# Reading a minibinder's interface with a DUF448 protein

The starting design is a 91-residue helical minibinder that lays helices 1 and 4 against a DUF448 domain-containing protein from Helicobacter saguini.

Target: MRTCIACRKKELQKSLIRLKIEKKIRLYNGFGRSFYLCKECLNSDNSLKSLKKIAKSNDVSEQLKEIREICQQL

Starting binder: SLSMIADEADRILDMADDENTRFYAISELRDLIEMAERSDSKKARRLAKAAKSLLNVIEAGDKKKFKKAFFRFDDHAIDVLMLDLANANNQ

Here is the predicted structure of the unmutated complex.
């Protein structure tokens, strides 16, 4: 059980998206500090406020769009 | 440092979430408490208080109180993690 940093809901770790910041928001690569988002927060604007605090970037929305595309894998 | 505290908290969350490894979190919790109490950050000191409560619950084997103590610790760990990530970001 881990916590979505945006909505603070507790979910199974495998149900959450594990991310890191390495110049921009990226999928976790097994190293360094990481954080989790639930799928609902990834696919909506709910996460923007929280992510802007930690990324200090104006293009967080664009970064999230890229992550959504990778996670869909269609 | 905040990064060391955040890293320790992440390990503790993984250990404590699994009943089979929960007892191993005790030594990690003691290490985290020592680091977090010395921190200049109010968020880190609040995490230390939550860590002490979680430690007591695990040591007592109190399964009824564990879930609440665990999620309170997790919430404070997220606060420290967000501060650490915000400080470390050199865009």
């Amino acid at each position: 059980m881990r916590t979505c940093i945006a909505c603070r809901k507790k979910e199974l770790q495998k149900s959450l998206i594990r991310l890191k910041i390495e110049k921009k928001i990226r999928l976790y690569n097994g190293f360094g500090r990481s954080f989790y988002l639930c799928k609902e927060c990834l696919n909506s604007d709910n996460s923007l406020k929280s992510l802007k605090k930690i990324a200090k970037s104006n293009d967080v929305s664009e970064q999230l769009k890229e992550i959504r595309e990778i996670c869909q894998q269609l | 440092s905040l990064s060391m505290i955040a890293d320790e908290a992440d390990r503790i969350l993984d250990m404590a979430d699994d009943e089979n490894t929960r007892f191993y979190a005790i030594s990690e919790l003691r290490d985290l408490i020592e680091m977090a109490e010395r921190s200049d950050s109010k968020k880190a000191r609040r995490l230390a208080k939550a860590a002490k409560s979680l430690l007591n619950v695990i040591e007592a084997g109190d399964k009824k109180k564990f879930k609440k103590a665990f999620f309170r610790f997790d919430d404070h760990a997220i606060d420290v993690l967000m501060l650490d990530l915000a400080n470390a970001n050199n865009q």

Binder aspartates pair with target R2, R8, K10, R18 and R33, while binder L81, M82 and L85 cover target F35 and I54. Nothing here is measured: structures and binding effects all come from computation. Each mutant is compared with the baseline, the best design so far. Residues are the binder's unless marked as the target's.

## Helix 1 and the middle of helix 4

Q: Are D10->L and F71->W likely to hurt the interaction?

A: Yes, predicted binding worsens. D10 forms salt bridges with target R2 and R18, and F71 rests against target K10. The mutant cannot be placed reliably, and the two effects cannot be separated.

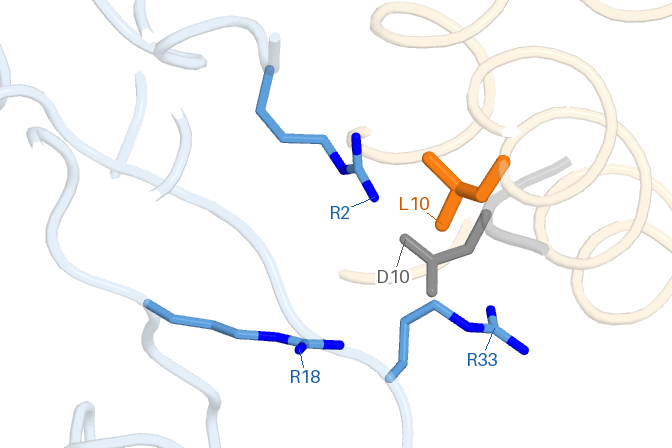
D10->L near target R2, R18 and R33, with the old side chain gray, the new one orange and target residues blue. These views use one predicted model apiece and draw its polar contacts as dashes; the text goes by what most predictions agree on, which may be fewer bonds.

Q: Do D10->P and L81->V improve complementarity?

A: No, modelled binding worsens, with no dependable pose. Proline removes the charge and may distort helix 1, while valine may fall short of target F35, which L81 touches.

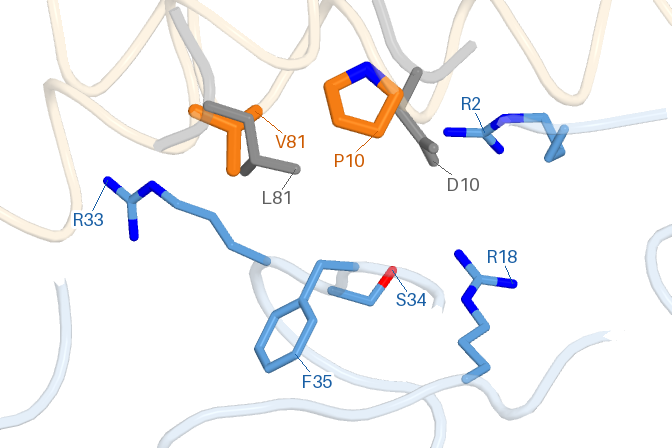
D10->P and L81->V near target R2, R18 and F35.

Q: How do D74->E and L81->R look for binding?

A: Very poor: predicted binding deteriorates sharply, and the pose is uncertain. Glutamate may overshoot D74's hydrogen bond to target T3, and arginine brings positive charge to a greasy contact on a basic target.

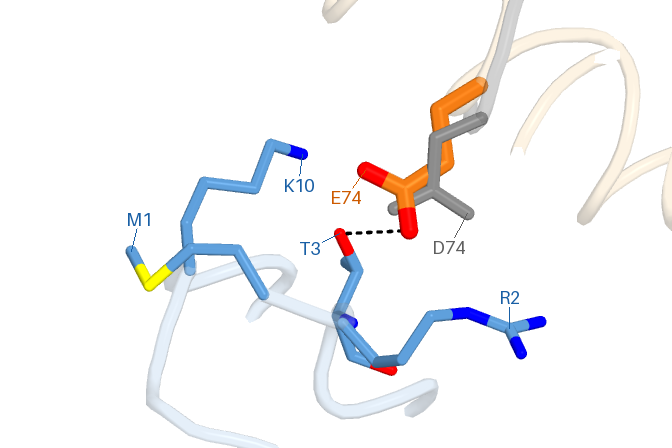
D74->E near target R2, T3 and K10.

Q: Is D10->L alone likely to hurt?

A: Yes, predicted binding falls, again without a trustworthy pose. Leucine cannot pair with target R2 and R18, which suggests that the aspartate's charge matters.

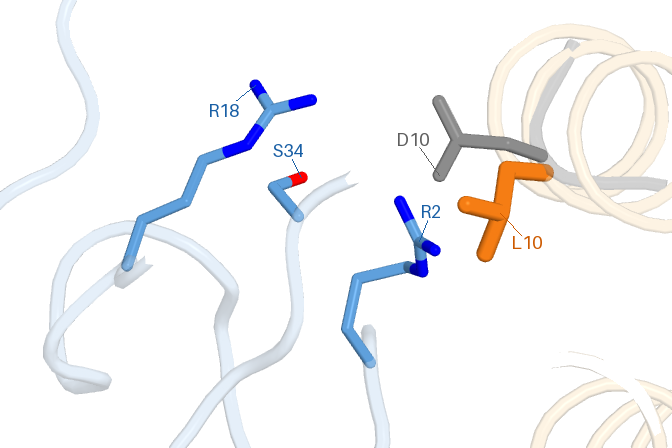
D10->L laid onto the earlier design's pose, near target R2, R18 and S34.

## The end of helix 4 and the target's R33 loop

Q: Do N89->D and Q91->G improve complementarity?

A: No, computed binding is about unchanged. N89 hydrogen-bonds to target I54's backbone, whereas aspartate only grazes target K56. Glycine gives up faint contacts with target A55 and K56. This tip apparently contributes little as it stands.

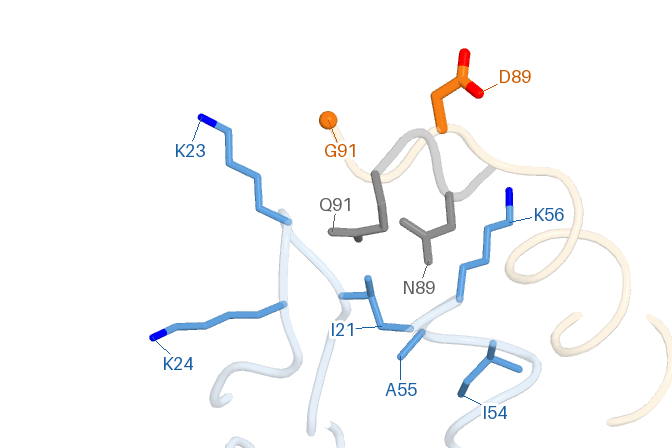
N89->D and Q91->G near target I54, A55 and K56.

Q: How does A86->Q look?

A: Unremarkable, with predicted binding about level. A backbone hydrogen bond to target K56 gives way to contact with target K53, perhaps an even trade.

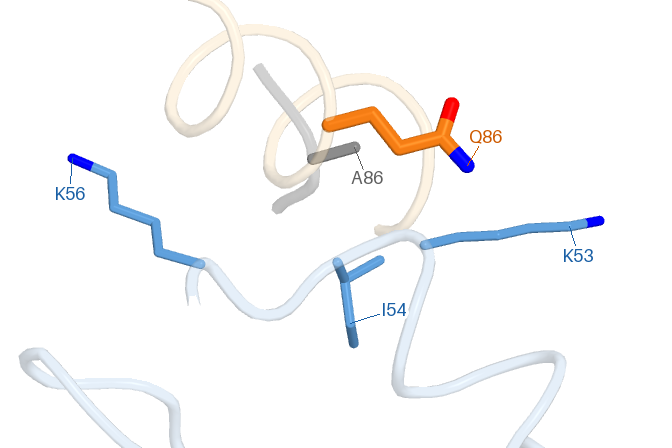
A86->Q near target K53, I54 and K56.

Q: Is L85->Y likely to hurt?

A: No, it is predicted to help, and joins the baseline. Leucine touches target I54, while tyrosine also reaches target I21, R33 and F35, probably filling this largely nonpolar patch better. Elsewhere, D10 gains hydrogen bonds to target S34.

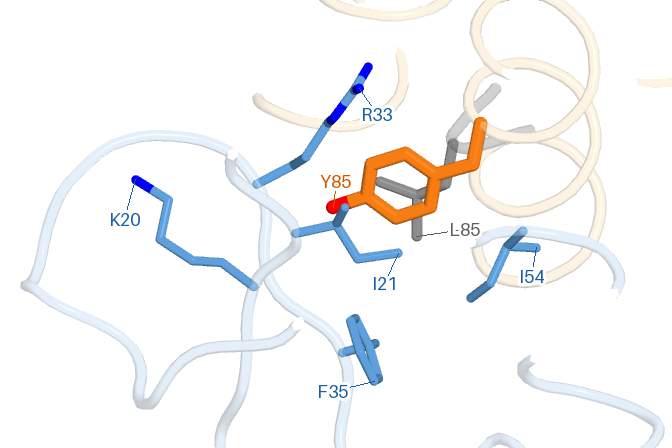
L85->Y among target I21, R33, F35 and I54.

Q: Do F71->L, A88->E and N89->L improve complementarity?

A: Yes, modelled binding improves, and all three are carried forward. L71 retains phenylalanine's contacts with target M1 and K10. E88 adds a salt bridge to target R33, and L89 trades a hydrogen bond for packing along target I54, A55 and K56. This mutant alone cannot divide the credit.

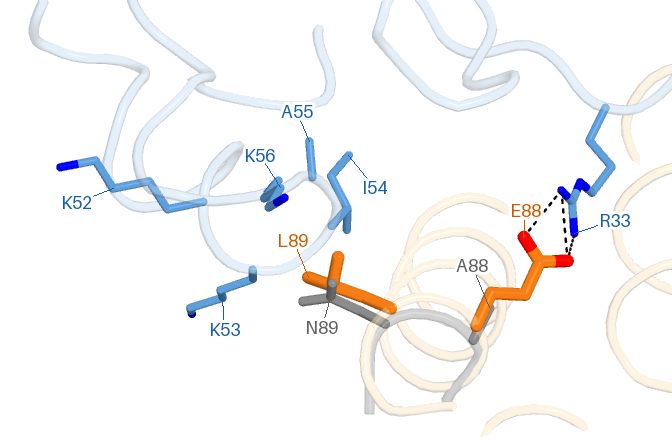
N89->L and A88->E near target R33, I54, A55 and K56.

Q: How do S3->R and K65->R look?

A: Promising: predicted binding improves, and both enter the baseline. R3 lies against target R33, which serine only brushed, despite their like charges. Position 65 stays off the interface. D7, D10 and L81 gain contacts with target R33 or S34, while D10 loses its bridge to target R2. The contacts do not clearly explain the gain.

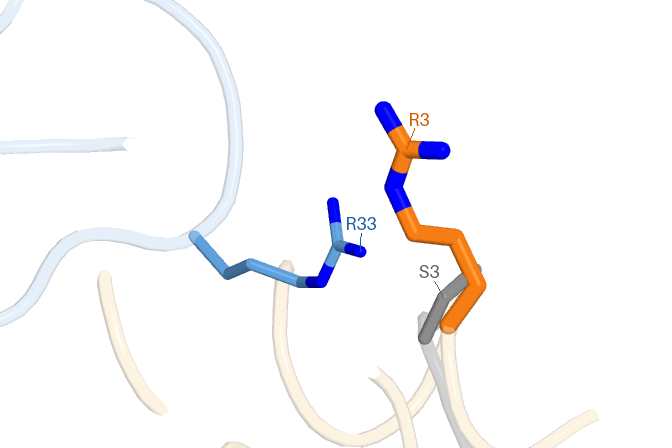
S3->R beside target R33.

Q: Are D7->M, F70->L and D84->V likely to hurt?

A: Yes, predicted binding drops steeply. D7's hydrogen bond to target R33's backbone disappears, as do D84's salt bridge to that arginine and F70's contact with target R2. Removing two acids around one arginine is plausibly costly.

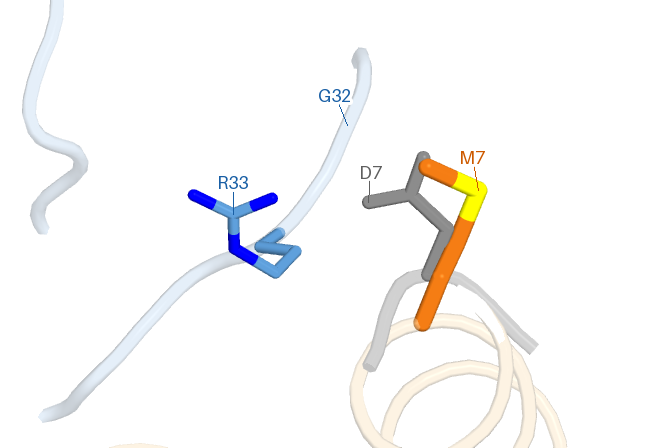
D7->M near target G32 and R33.

Q: Do L83->E, D84->S and A86->I improve complementarity?

A: No, computed binding stays about the same. Position 83 remains away from the target, and I86, like alanine, only skims target K53 and I54. Serine replaces the salt bridge to target R33 with a hydrogen bond, which may suffice.

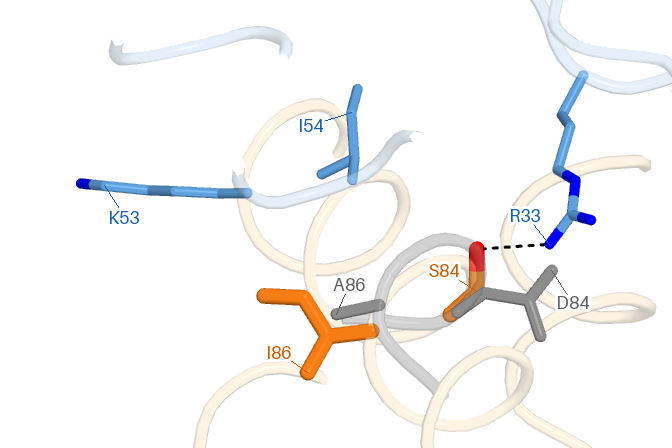
A86->I and D84->S near target R33, K53 and I54.

Q: How does A86->I look alone?

A: Unremarkable, with predicted binding essentially unchanged. The extra bulk still hardly reaches target K53 and I54, suggesting a peripheral position.

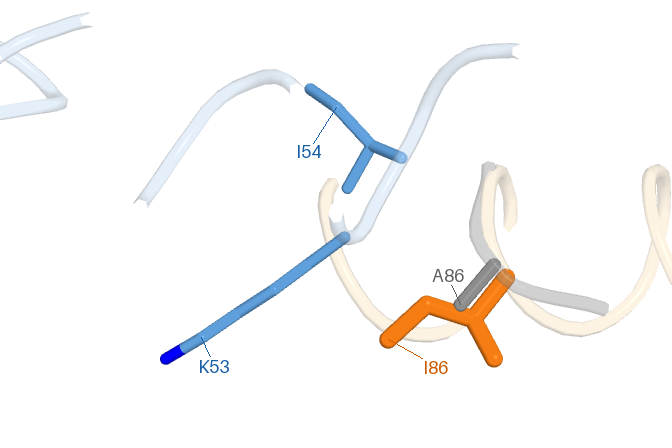
A86->I near target K53 and I54.

Q: Is reverting with L89->N likely to hurt?

A: Yes, modelled binding weakens. Asparagine hydrogen-bonds to the backbone of target A55 and K56 but loses leucine's packing against target I54 and A55. With position 89 isolated, nonpolar contact appears the more valuable.

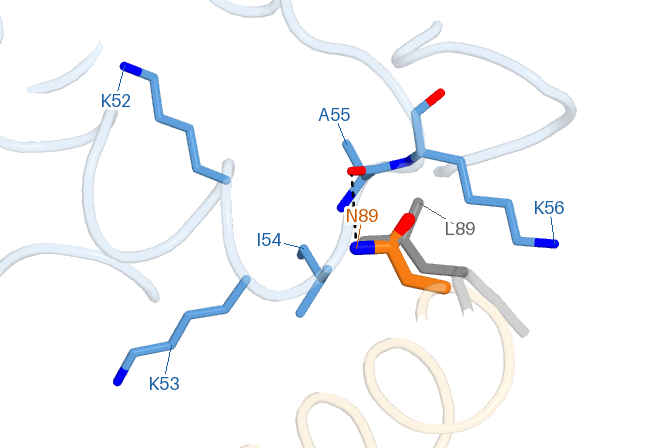
L89->N near target I54, A55 and K56.

Q: Do L81->A, E88->A and L89->F improve complementarity?

A: No, predicted binding is far worse. A81 gives up most of leucine's contact with target R33, S34 and F35, and A88 loses the salt bridge to target R33. F89 touches target I21 and A55, leaving target I54 and K56. Any of these losses could contribute.

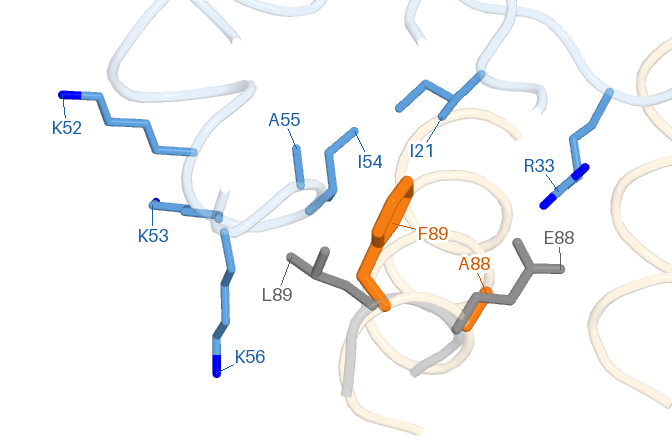
L89->F and E88->A near target I21, R33, I54 and A55.

Q: How do R38->A and L89->N look?

A: Poor; computed binding deteriorates. Position 38 has no lasting target contact either way, so suspicion falls on N89, already unfavorable alone. Here it still touches target I54, A55 and K56 and adds backbone hydrogen bonds, so lost contacts at this position cannot be the whole explanation.

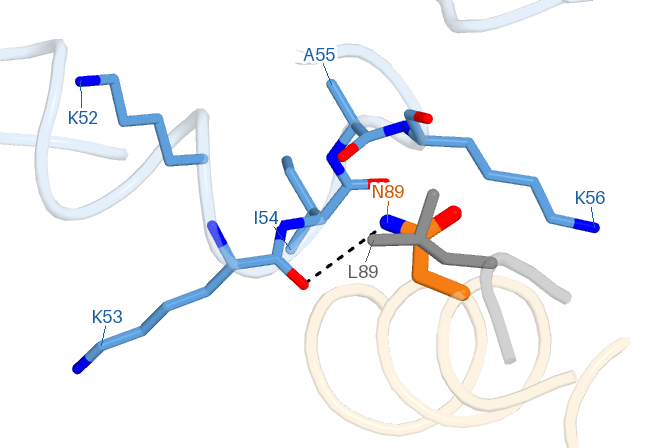
L89->N beside target I54, A55 and K56.

## Across both contact helices

Q: Are D7->K, D14->N and A86->L likely to hurt?

A: Yes, predicted binding declines. K7 loses the hydrogen bond to target R33's backbone. N14 exchanges salt bridges with target R2 and R18 for hydrogen bonds to target R2, Q13 and Y36, while L86 remains marginal. A less negative helix 1 probably suits these arginines less well.

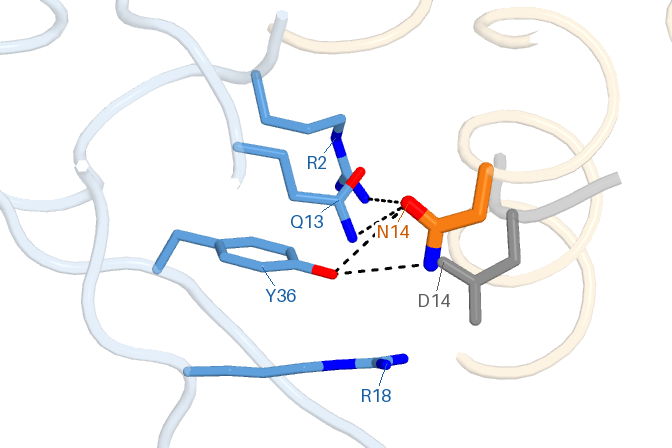
D14->N near target R2, Q13, R18 and Y36.

Q: Do D10->E, L13->I and L89->Y improve complementarity?

A: No, modelled binding is much worse. E10 still bonds with target R18 and S34 but loses contact with target R33 and the backbone of target S34. I13 keeps touching target R2, while Y89 misses target I54. Side-chain length may matter alongside charge, though no replacement is isolated.

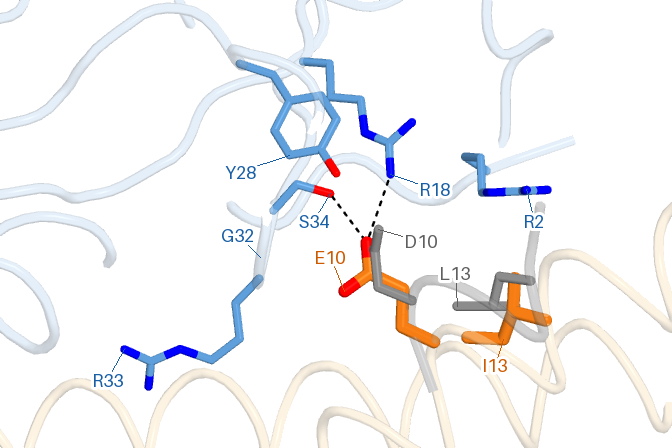
D10->E and L13->I near target R2, R18, R33 and S34.

Q: How do D17->M, D75->N and L89->F look?

A: Very poor; predicted binding falls sharply. M17 swaps a hydrogen bond to target M1's backbone for contact with target R2 and Q13. N75 reduces salt bridges with target R8 and K10 to a hydrogen bond with the former, and F89 again misses target I54. Lost charge and poorer fit may both count.

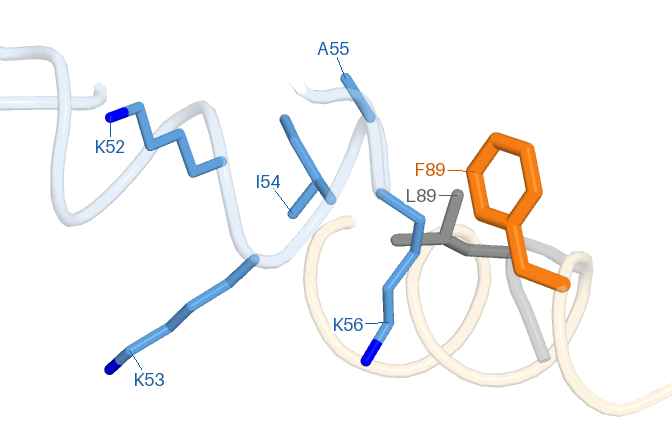
L89->F near target I54, A55 and K56.

Q: Are L13->H, I78->L and L89->I likely to hurt?

A: Yes, expected binding worsens. H13 adds hydrogen bonds to target M1 and R2, while L78 and I89 keep their predecessors' partners. These contacts do not explain the decline, although helix 1 loses some hold on target R33, and D10's salt bridge moves from target R18 to R2.

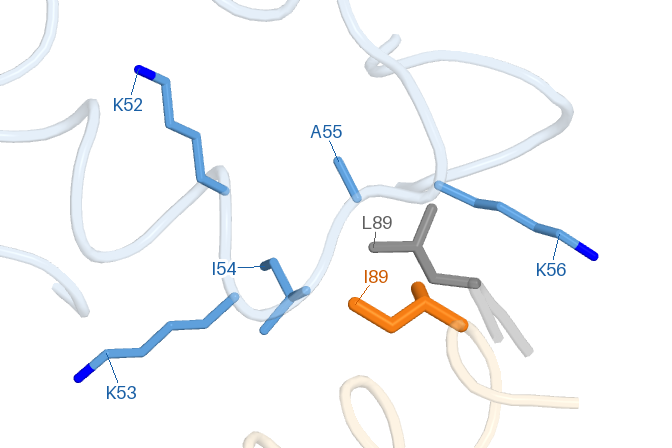
L89->I near target I54, A55 and K56.

## What the target wants

The best design carries S3->R, K65->R, F71->L, L85->Y, A88->E and N89->L. Its modelled interface is confident, and its predicted binding is far better than the start's.

Best design: SLRMIADEADRILDMADDENTRFYAISELRDLIEMAERSDSKKARRLAKAAKSLLNVIEAGDKKRFKKAFLRFDDHAIDVLMLDYANELNQ

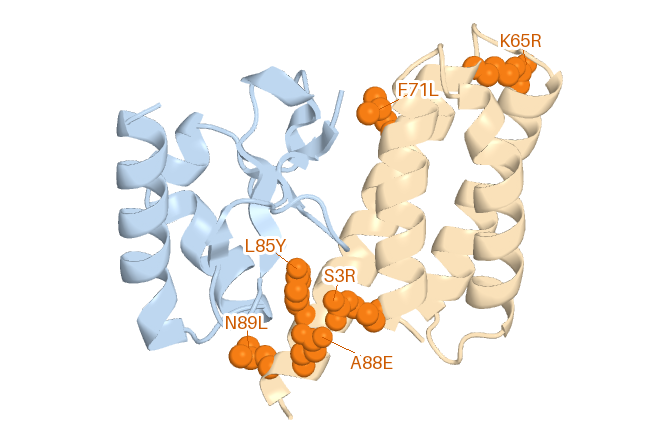
The whole complex, with the target pale blue, the binder pale orange and side chains changed from the start as orange spheres.

The predictions favor acids facing the target's basic residues: D10 and D14 by target R18 and R2, D74 by target R2 and T3, D75 and D79 by target R8 and K10, and D7 and E88 around target R33. Only D10 has support from a single replacement.

They also favor close packing, with the aromatic Y85 among target I21, F35 and I54, L89 along target I54 to K56, and L81 against target F35. Y85 and L89 have the clearest evidence. Position 86 tolerates glutamine or isoleucine, and position 84 appears to accept serine.

The predictions argue against leucine at 10 and asparagine at 89. Less certainly, since these changes come in combinations, they disfavor stripping other interface acids, lengthening D10 or D74, shrinking or charging L81, and putting an aromatic ring at 89.